How does an antibody grip a surface with few charges to pair with? This site, on an HPt domain-containing protein from an unclassified Duganella, is made of helices and loops rich in nonpolar side chains. A binder must fit these while satisfying the polar backbone groups it buries. All structures and binding changes here are a computational model's predictions, not observations.

Target: MATPVDPAFHDRLQVLRDKYAASVPERMAAIRDALVLCQGSLIPSHIEQLHHALHSVAGSAGSFGLAPLGDEARRIEQMVRGVLEAGAPWFGIEAAIHTLLQWADKDFGAGKIAAHD

Starting antibody Fv: VH: EVQLQESGPSLVKPSQTLSLTCSVTGDSVTSDWWSWIRKFPGNKLEYMGYIDPDGDTYYHPSLKSRISITRDTSKNQYYLQLNSVTTEDTATYYCASGRRDVWGAGTTVTVSS VL: DIVLTQSPATLSVTPGDSVSLSCRASQSANFLLHWYQQKSHESPRLLIKYADTLVSGIPSRFSGSGSGTDFTLSINSVETEDFGMYFCQQYMDEPVTFGGGTKLEIK

A model of the two together, with the target as the first chain:
Amino acid sequence: MATPVDPAFHDRLQVLRDKYAASVPERMAAIRDALVLCQGSLIPSHIEQLHHALHSVAGSAGSFGLAPLGDEARRIEQMVRGVLEAGAPWFGIEAAIHTLLQWADKDFGAGKIAAHD
Amino acid sequence: EVQLQESGPSLVKPSQTLSLTCSVTGDSVTSDWWSWIRKFPGNKLEYMGYIDPDGDTYYHPSLKSRISITRDTSKNQYYLQLNSVTTEDTATYYCASGRRDVWGAGTTVTVSS
Amino acid sequence: DIVLTQSPATLSVTPGDSVSLSCRASQSANFLLHWYQQKSHESPRLLIKYADTLVSGIPSRFSGSGSGTDFTLSINSVETEDFGMYFCQQYMDEPVTFGGGTKLEIK
Repeated sequence: MATPVDPAFHDRLQVLRDKYAASVPERMAAIRDALVLCQGSLIPSHIEQLHHALHSVAGSAGSFGLAPLGDEARRIEQMVRGVLEAGAPWFGIEAAIHTLLQWADKDFGAGKIAAHD
Repeated sequence: EVQLQESGPSLVKPSQTLSLTCSVTGDSVTSDWWSWIRKFPGNKLEYMGYIDPDGDTYYHPSLKSRISITRDTSKNQYYLQLNSVTTEDTATYYCASGRRDVWGAGTTVTVSS
Repeated sequence: DIVLTQSPATLSVTPGDSVSLSCRASQSANFLLHWYQQKSHESPRLLIKYADTLVSGIPSRFSGSGSGTDFTLSINSVETEDFGMYFCQQYMDEPVTFGGGTKLEIK
């Protein structure tokens, strides 16, 4: 059942989704920065920072129409939790993050987003 | 206080399935990553895998085709099942918390004809 | 596979001595290395996580150091309760592996 036919309501929802999409480069930078810290030293504080950056995307992207991004972040977040909580191997996490960052840069890079305004 | 206790057979024949139980007291089986680790004769240790709070598992790649870790929340237990055992699976089997700060006493399983 | 080589295989000491146990990795394990103690007829006991972080409740005479391929467990002034086996474990790469162990025994 359709809700009220108010053009401004739909515009407000799209503004929120557009604001989230514009924040994706910053969110990817947080993940990249945390990965760099881990590459230097795989200590709990660095790994927890990576977890938090991934968790933030995993918990929010789907609500703003970016479920594939959120699902990928959640999958990687679960691998990182395995390292922190169960001594599962770090193997594969760096490659998965690099793939995520490359994919997100293709779709959400600052120059590409700004050109589509 | 969290306590872990392994139980199961001490003797299993080759080609059979080894089934072990870890009973968890003092915590919920859904509140941690619960692991299985074994120690072979000659003091070699092997990390076998875990079951996480969501019920998802991780397995040592050499065991992946024949290992299963499961749980029963109503009994507060988790389980190891290892199919198609050989004499090389003779070991002491331990259950442990994810952070390895709590271990069971271990149960020795001999695989022999 | 990352192979962990522990040396010496056996270390004979008198209580009060300070000792260092070596664990060398065939490839970098970064900081993803744990140290365990196992006494006769007991379960393994986690001593050190992340190469250098002492586990709560472990005596401060134990310490860990190193990263990458060279790791050391140190015991300052060995006590009689410290005799037993010591293992390192890495989880940088699949499979998770343990070292062959060092036996600490009374001289």

Numbering is sequential along each chain. Binder residues are marked heavy or light; unmarked residues are the target's. Each round modifies the reference, the best design so far, which changes only when a variant beats it.

Should I expect heavy R100H with light Y91F to boost binding?

Prediction: Yes, a boost is likely, and both replacements enter the reference. Heavy 100, in CDR-H3, gives up its hydrogen bond to the A86 backbone. Light 91, in CDR-L3, still covers V83, G87 and A88 and keeps its backbone bond with W90. Shedding a hydroxyl may suit that nonpolar patch, though light Y50 also gains a bond to the L84 backbone.

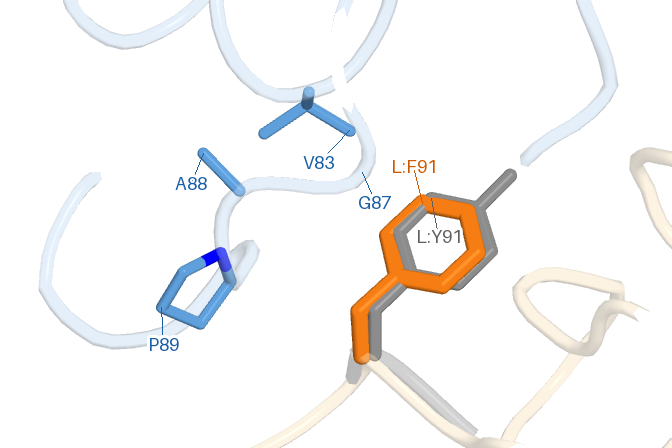
Light Y91F beside target V83, G87, A88 and P89, with the old side chain gray, the new one orange and the target blue. These views use one predicted model apiece and draw its polar contacts as dashes; the description keeps to bonds found in a majority of the models.

Evaluate light N30W with light V96Q: better binder, worse binder, or equivalent?

Prediction: A much worse binder. In CDR-L1, tryptophan touches S41 and L42 but loses asparagine's hydrogen bond to the L42 backbone. Light L32 also leaves L42 and W90, suggesting a displaced loop. Light 96 still meets P89, now with a polar side chain.

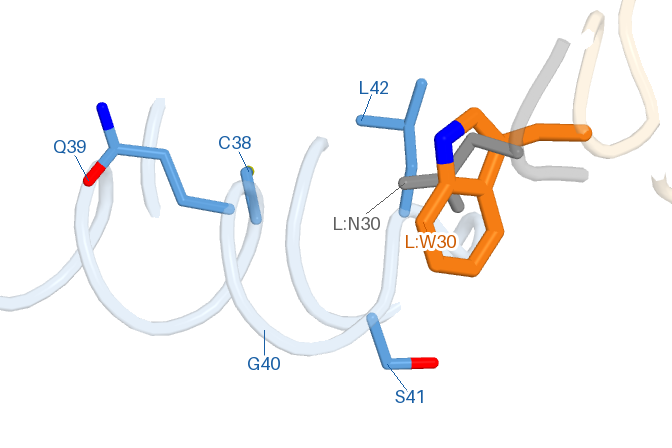
Light N30W beside target C38 through L42.

May I ask whether heavy D52E with light L32Y is bad news for binding?

Prediction: Yes, very bad news. Heavy D52, in CDR-H2, only grazes Q78 in the reference, whereas light L32 nestles against L42, V83 and W90. Tyrosine may be too bulky there, but the variant has no reliable pose to confirm this.

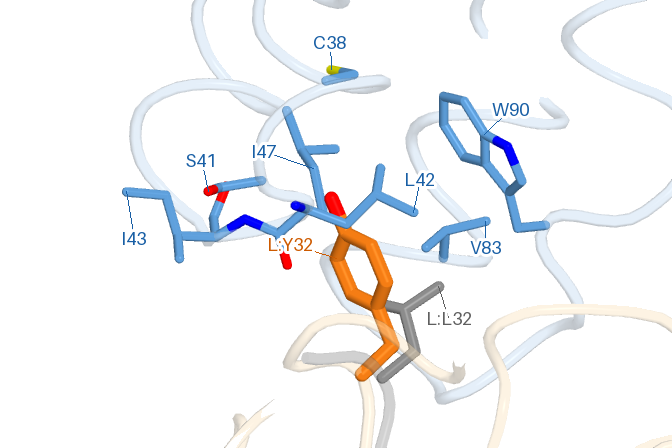
Light L32Y laid onto the earlier design's pose, near target L42, V83 and W90.

Can light N30T with light E94L be regarded as beneficial for engaging the target?

Prediction: No, it is detrimental. Threonine touches L42 without bonding to its backbone, and light L32 again loses L42 and W90. Leucine at light 94 adds P89 to its contact with target F91, apparently too little compensation.

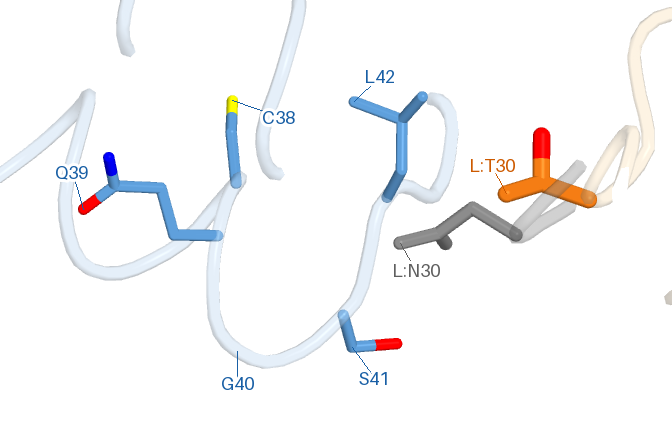
Light N30T beside target C38 through L42.

Does light Y50R with light F91M compromise binding relative to the reference?

Prediction: Yes, it does. In CDR-L2, arginine retains L84 but loses P44 and the hydrogen bond to the V83 backbone. Methionine at light 91 trades V83 for P89. Flexible chains seem poor substitutes for these flat rings.

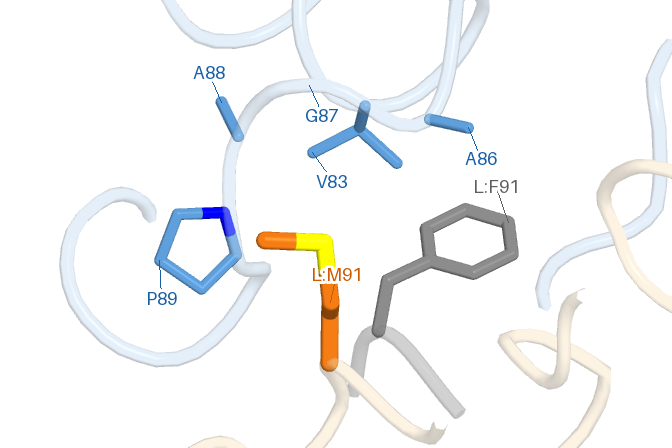
Light F91M near target V83, G87, A88 and P89.

Should I expect light F91R with light D93L to boost binding?

Prediction: No, expect a decline. Arginine bonds to the G87 backbone and reaches P89 but abandons V83 and A88, probably a poor exchange on a nonpolar patch. Light 93 stays peripheral, while light M92 loses its backbone bond with target F91.

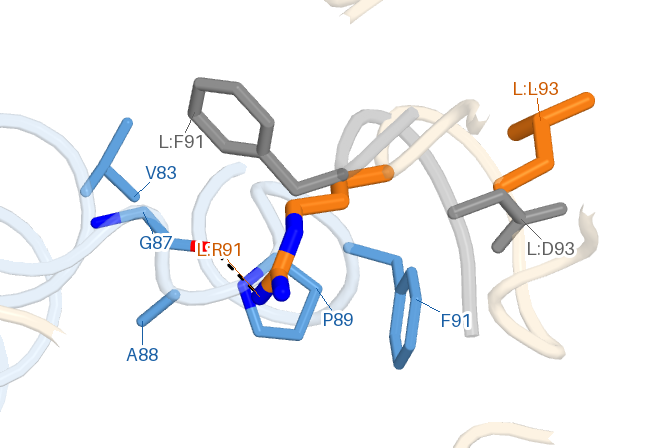
Light F91R and light D93L near target V83, G87, A88, P89 and F91.

Evaluate light T53E with light P95A: better, worse, or equivalent?

Prediction: A better binder, and both replacements are carried forward. Neither original residue holds steady contact with the target. Afterwards, light E53 merely brushes P44 and light A95 remains out of contact, so the contacts do not explain the gain.

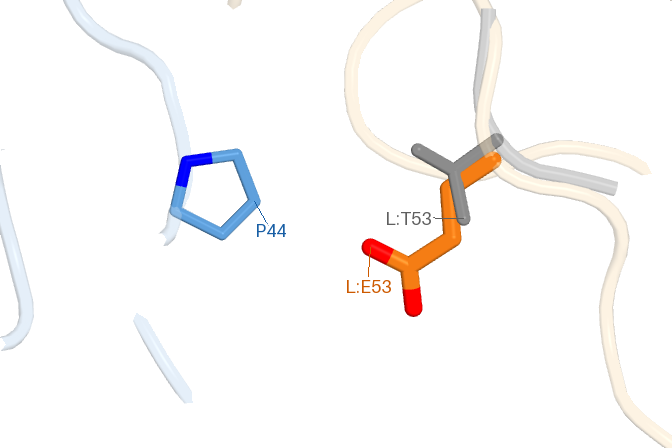
Light T53E near target P44.

Is heavy Y50V with light F91Y bad news for binding?

Prediction: Yes, it is bad news. Valine in CDR-H2 no longer reaches A88. Tyrosine at light 91 keeps phenylalanine's contacts, but light Y50 loses its bond to the V83 backbone. The result fits a preference for phenylalanine, although the shorter heavy 50 could also be responsible.

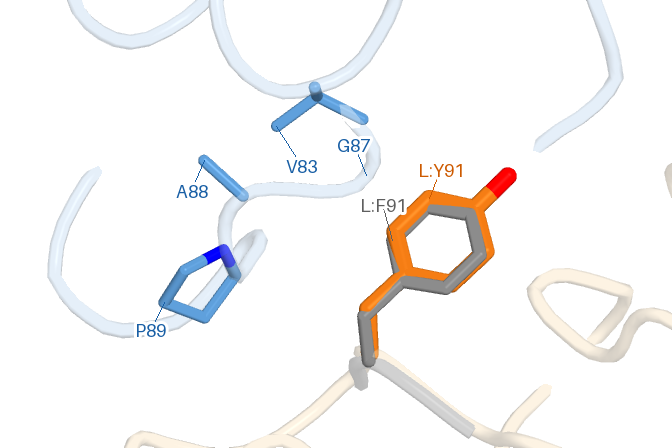
Light F91Y beside target V83, G87, A88 and P89.

Can light L32Y with light D93E be regarded as beneficial?

Prediction: No, it is strongly detrimental. Tyrosine keeps L42 but exchanges W90 for V83, while light F91 loses V83 and light M92 loses W90. Light 93 still only skims P89 and target F91, so crowding by the new ring is the likelier cause.

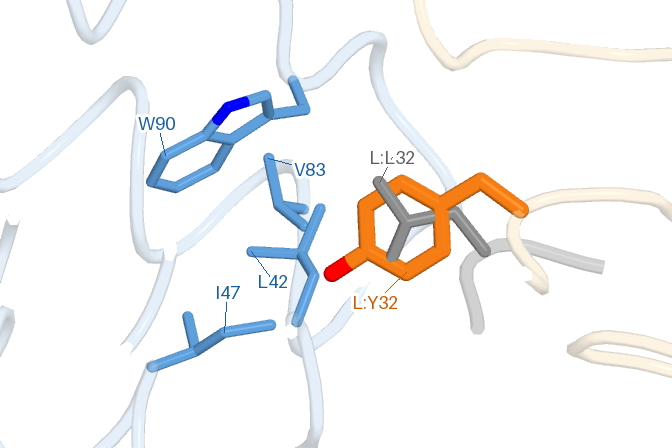
Light L32Y among target L42, I47, V83 and W90.

Does light F31L with light F91M compromise binding?

Prediction: Yes, severely. Leucine in CDR-L1 keeps I43 and adds L42, while methionine again swaps V83 for P89. Losing two broad aromatic faces may loosen the fit, though their separate costs are unknown.

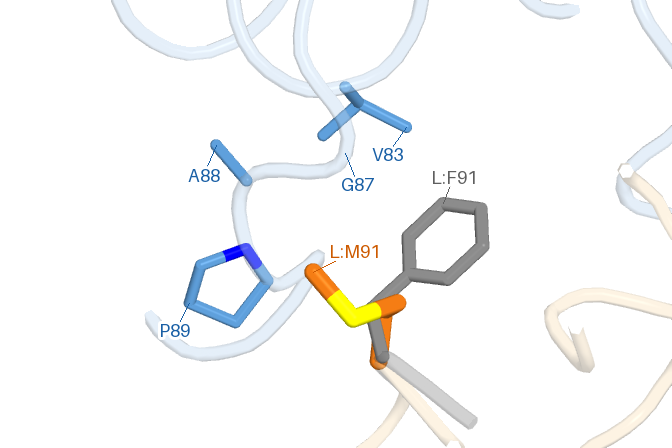
Light F91M near target V83, G87, A88 and P89.

Should I expect heavy R99A with light L32R to boost binding?

Prediction: No, expect a steep decline. Alanine cannot make heavy R99's salt bridge with E85, and arginine brings charge to where light L32 meets the hydrophobic L42 and W90. Either could be costly, but the variant's pose is too uncertain to tell.

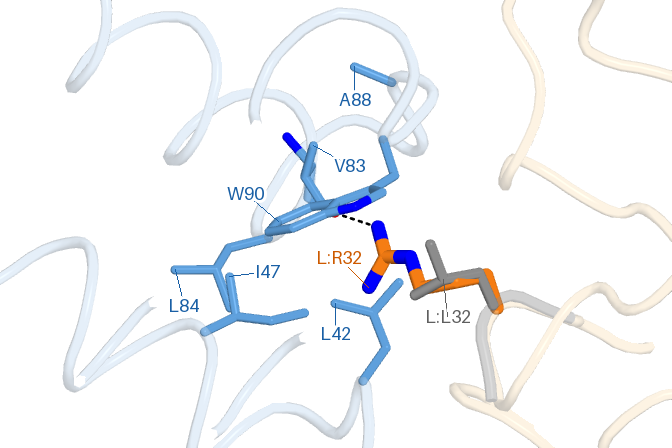
Light L32R near target L42, I47, V83 and W90.

Evaluate heavy D54N with heavy G98T: better, worse, or equivalent?

Prediction: About equivalent, so the reference stands. Heavy 54 grazes Q78 with or without its charge. Glycine at heavy 98, in CDR-H3, only skirts E85 and A86; threonine rests against A86 with no evident net benefit.

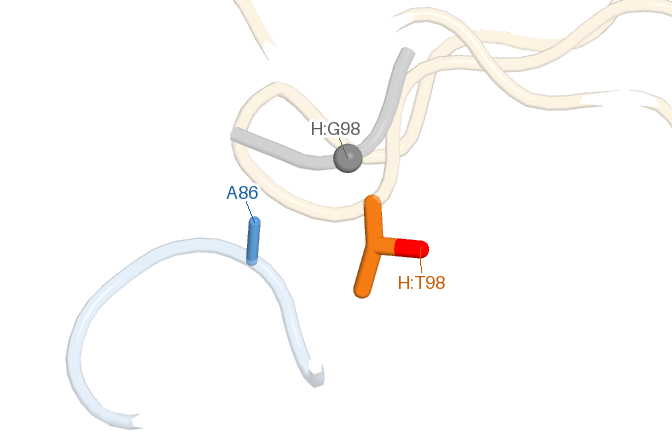
Heavy G98T beside target A86.

May I ask whether heavy Y50R with light N30Y is bad news for binding?

Prediction: Yes, very bad news. Arginine shifts from A88 to P89, which heavy Y58 loses. Tyrosine at light 30 touches L42 without the hydrogen bond. As with tryptophan and threonine, light L32 loses L42 and light Y50 loses P44, suggesting that asparagine anchors this side of the interface.

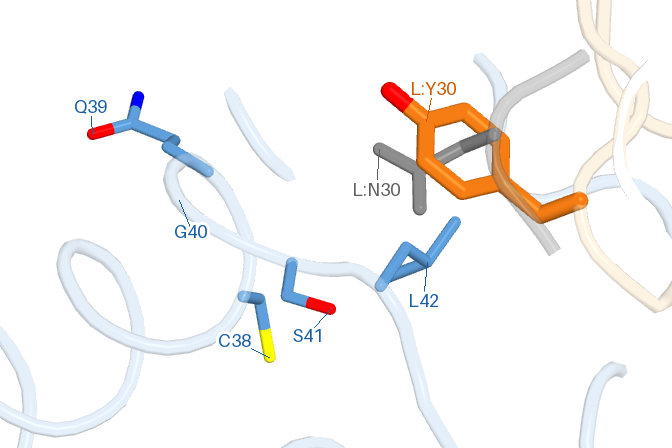
Light N30Y beside target C38 through L42.

Can heavy Y50F with light D93E be regarded as beneficial?

Prediction: No, it is essentially inconsequential. Phenylalanine keeps A88 and adds P89, so the hydroxyl seems dispensable. Light 93 remains marginal, and the apparent tolerance of glutamate there further implicates light L32Y in their earlier pairing.

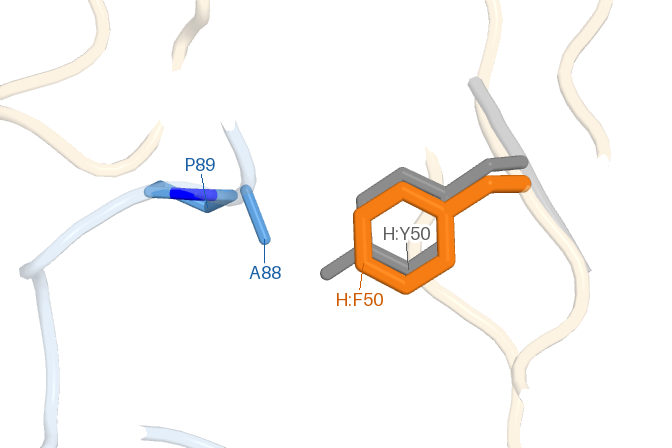
Heavy Y50F beside target A88 and P89.

Does heavy P53H with heavy G98S compromise binding?

Prediction: Yes, severely. Histidine grazes R81 as well as proline's neighbour Q78, and serine meets A86 much as threonine did. These contacts do not explain the drop, though proline may be needed to shape CDR-H2.

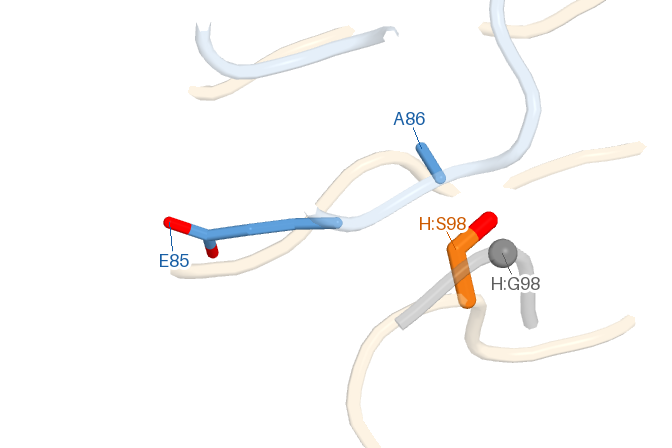
Heavy G98S near target E85 and A86.

Should I expect heavy Y50L with light V96L to boost binding?

Prediction: No, expect little change. Heavy 50 retains A88 and light 96 retains P89. Both positions seem to accept another nonpolar side chain that reaches the same partner.

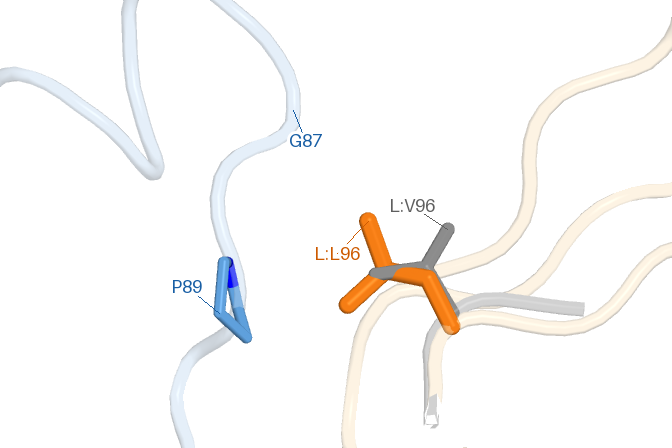
Light V96L near target G87 and P89.

Evaluate light H34N with light Y50F: better, worse, or equivalent?

Prediction: A better binder, and both replacements are kept. Light 34 loses its faint contact with G87. Phenylalanine at light 50 gives up hydrogen bonds to the V83 and L84 backbone but keeps P44 and gains nonpolar contact with I47 and L84. That packing may outweigh the lost bonds, although neither replacement is tested alone.

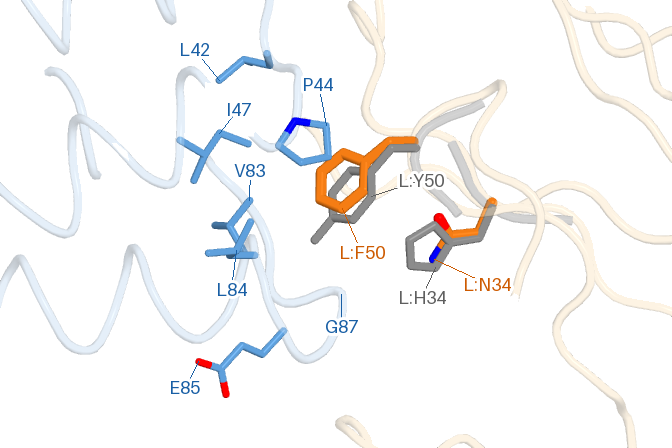
Light Y50F and light H34N near target P44, I47, V83, L84 and G87.

The best design overall carries heavy R100H and light H34N, Y50F, T53E, Y91F and P95A. It is predicted to bind far better than the start, with a confidently modelled interface.

Final design: VH: EVQLQESGPSLVKPSQTLSLTCSVTGDSVTSDWWSWIRKFPGNKLEYMGYIDPDGDTYYHPSLKSRISITRDTSKNQYYLQLNSVTTEDTATYYCASGRHDVWGAGTTVTVSS VL: DIVLTQSPATLSVTPGDSVSLSCRASQSANFLLNWYQQKSHESPRLLIKFADELVSGIPSRFSGSGSGTDFTLSINSVETEDFGMYFCQQFMDEAVTFGGGTKLEIK

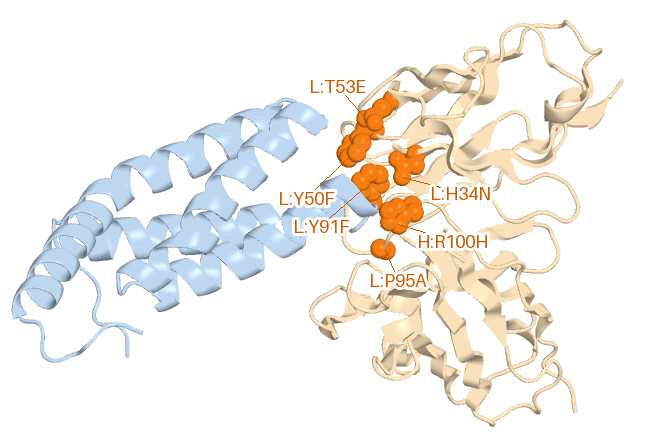
The final complex, target pale blue and binder pale orange, with side chains that differ from the start as orange spheres.

For this target, the predictions favor close nonpolar packing, chiefly from the light chain: phenylalanine at light 50 against P44, I47 and L84, phenylalanine at light 91 over V83, G87 and A88, and leucine at light 32 among L42, V83 and W90. Light F31 covers I43, and heavy 50 appears to need a nonpolar side chain long enough to reach A88. Heavy W33 and Y58 also contact the target, but are never varied.

They also favor keeping a few polar links: light N30 to the L42 backbone, the backbone bonds of light 91 and 92 with W90 and target F91, and probably heavy R99 to E85. With the caveat that every replacement comes paired, they argue against bulk or charge at light 32, flexible chains at light 91, arginine at either chain's position 50, and replacing light N30 or heavy P53.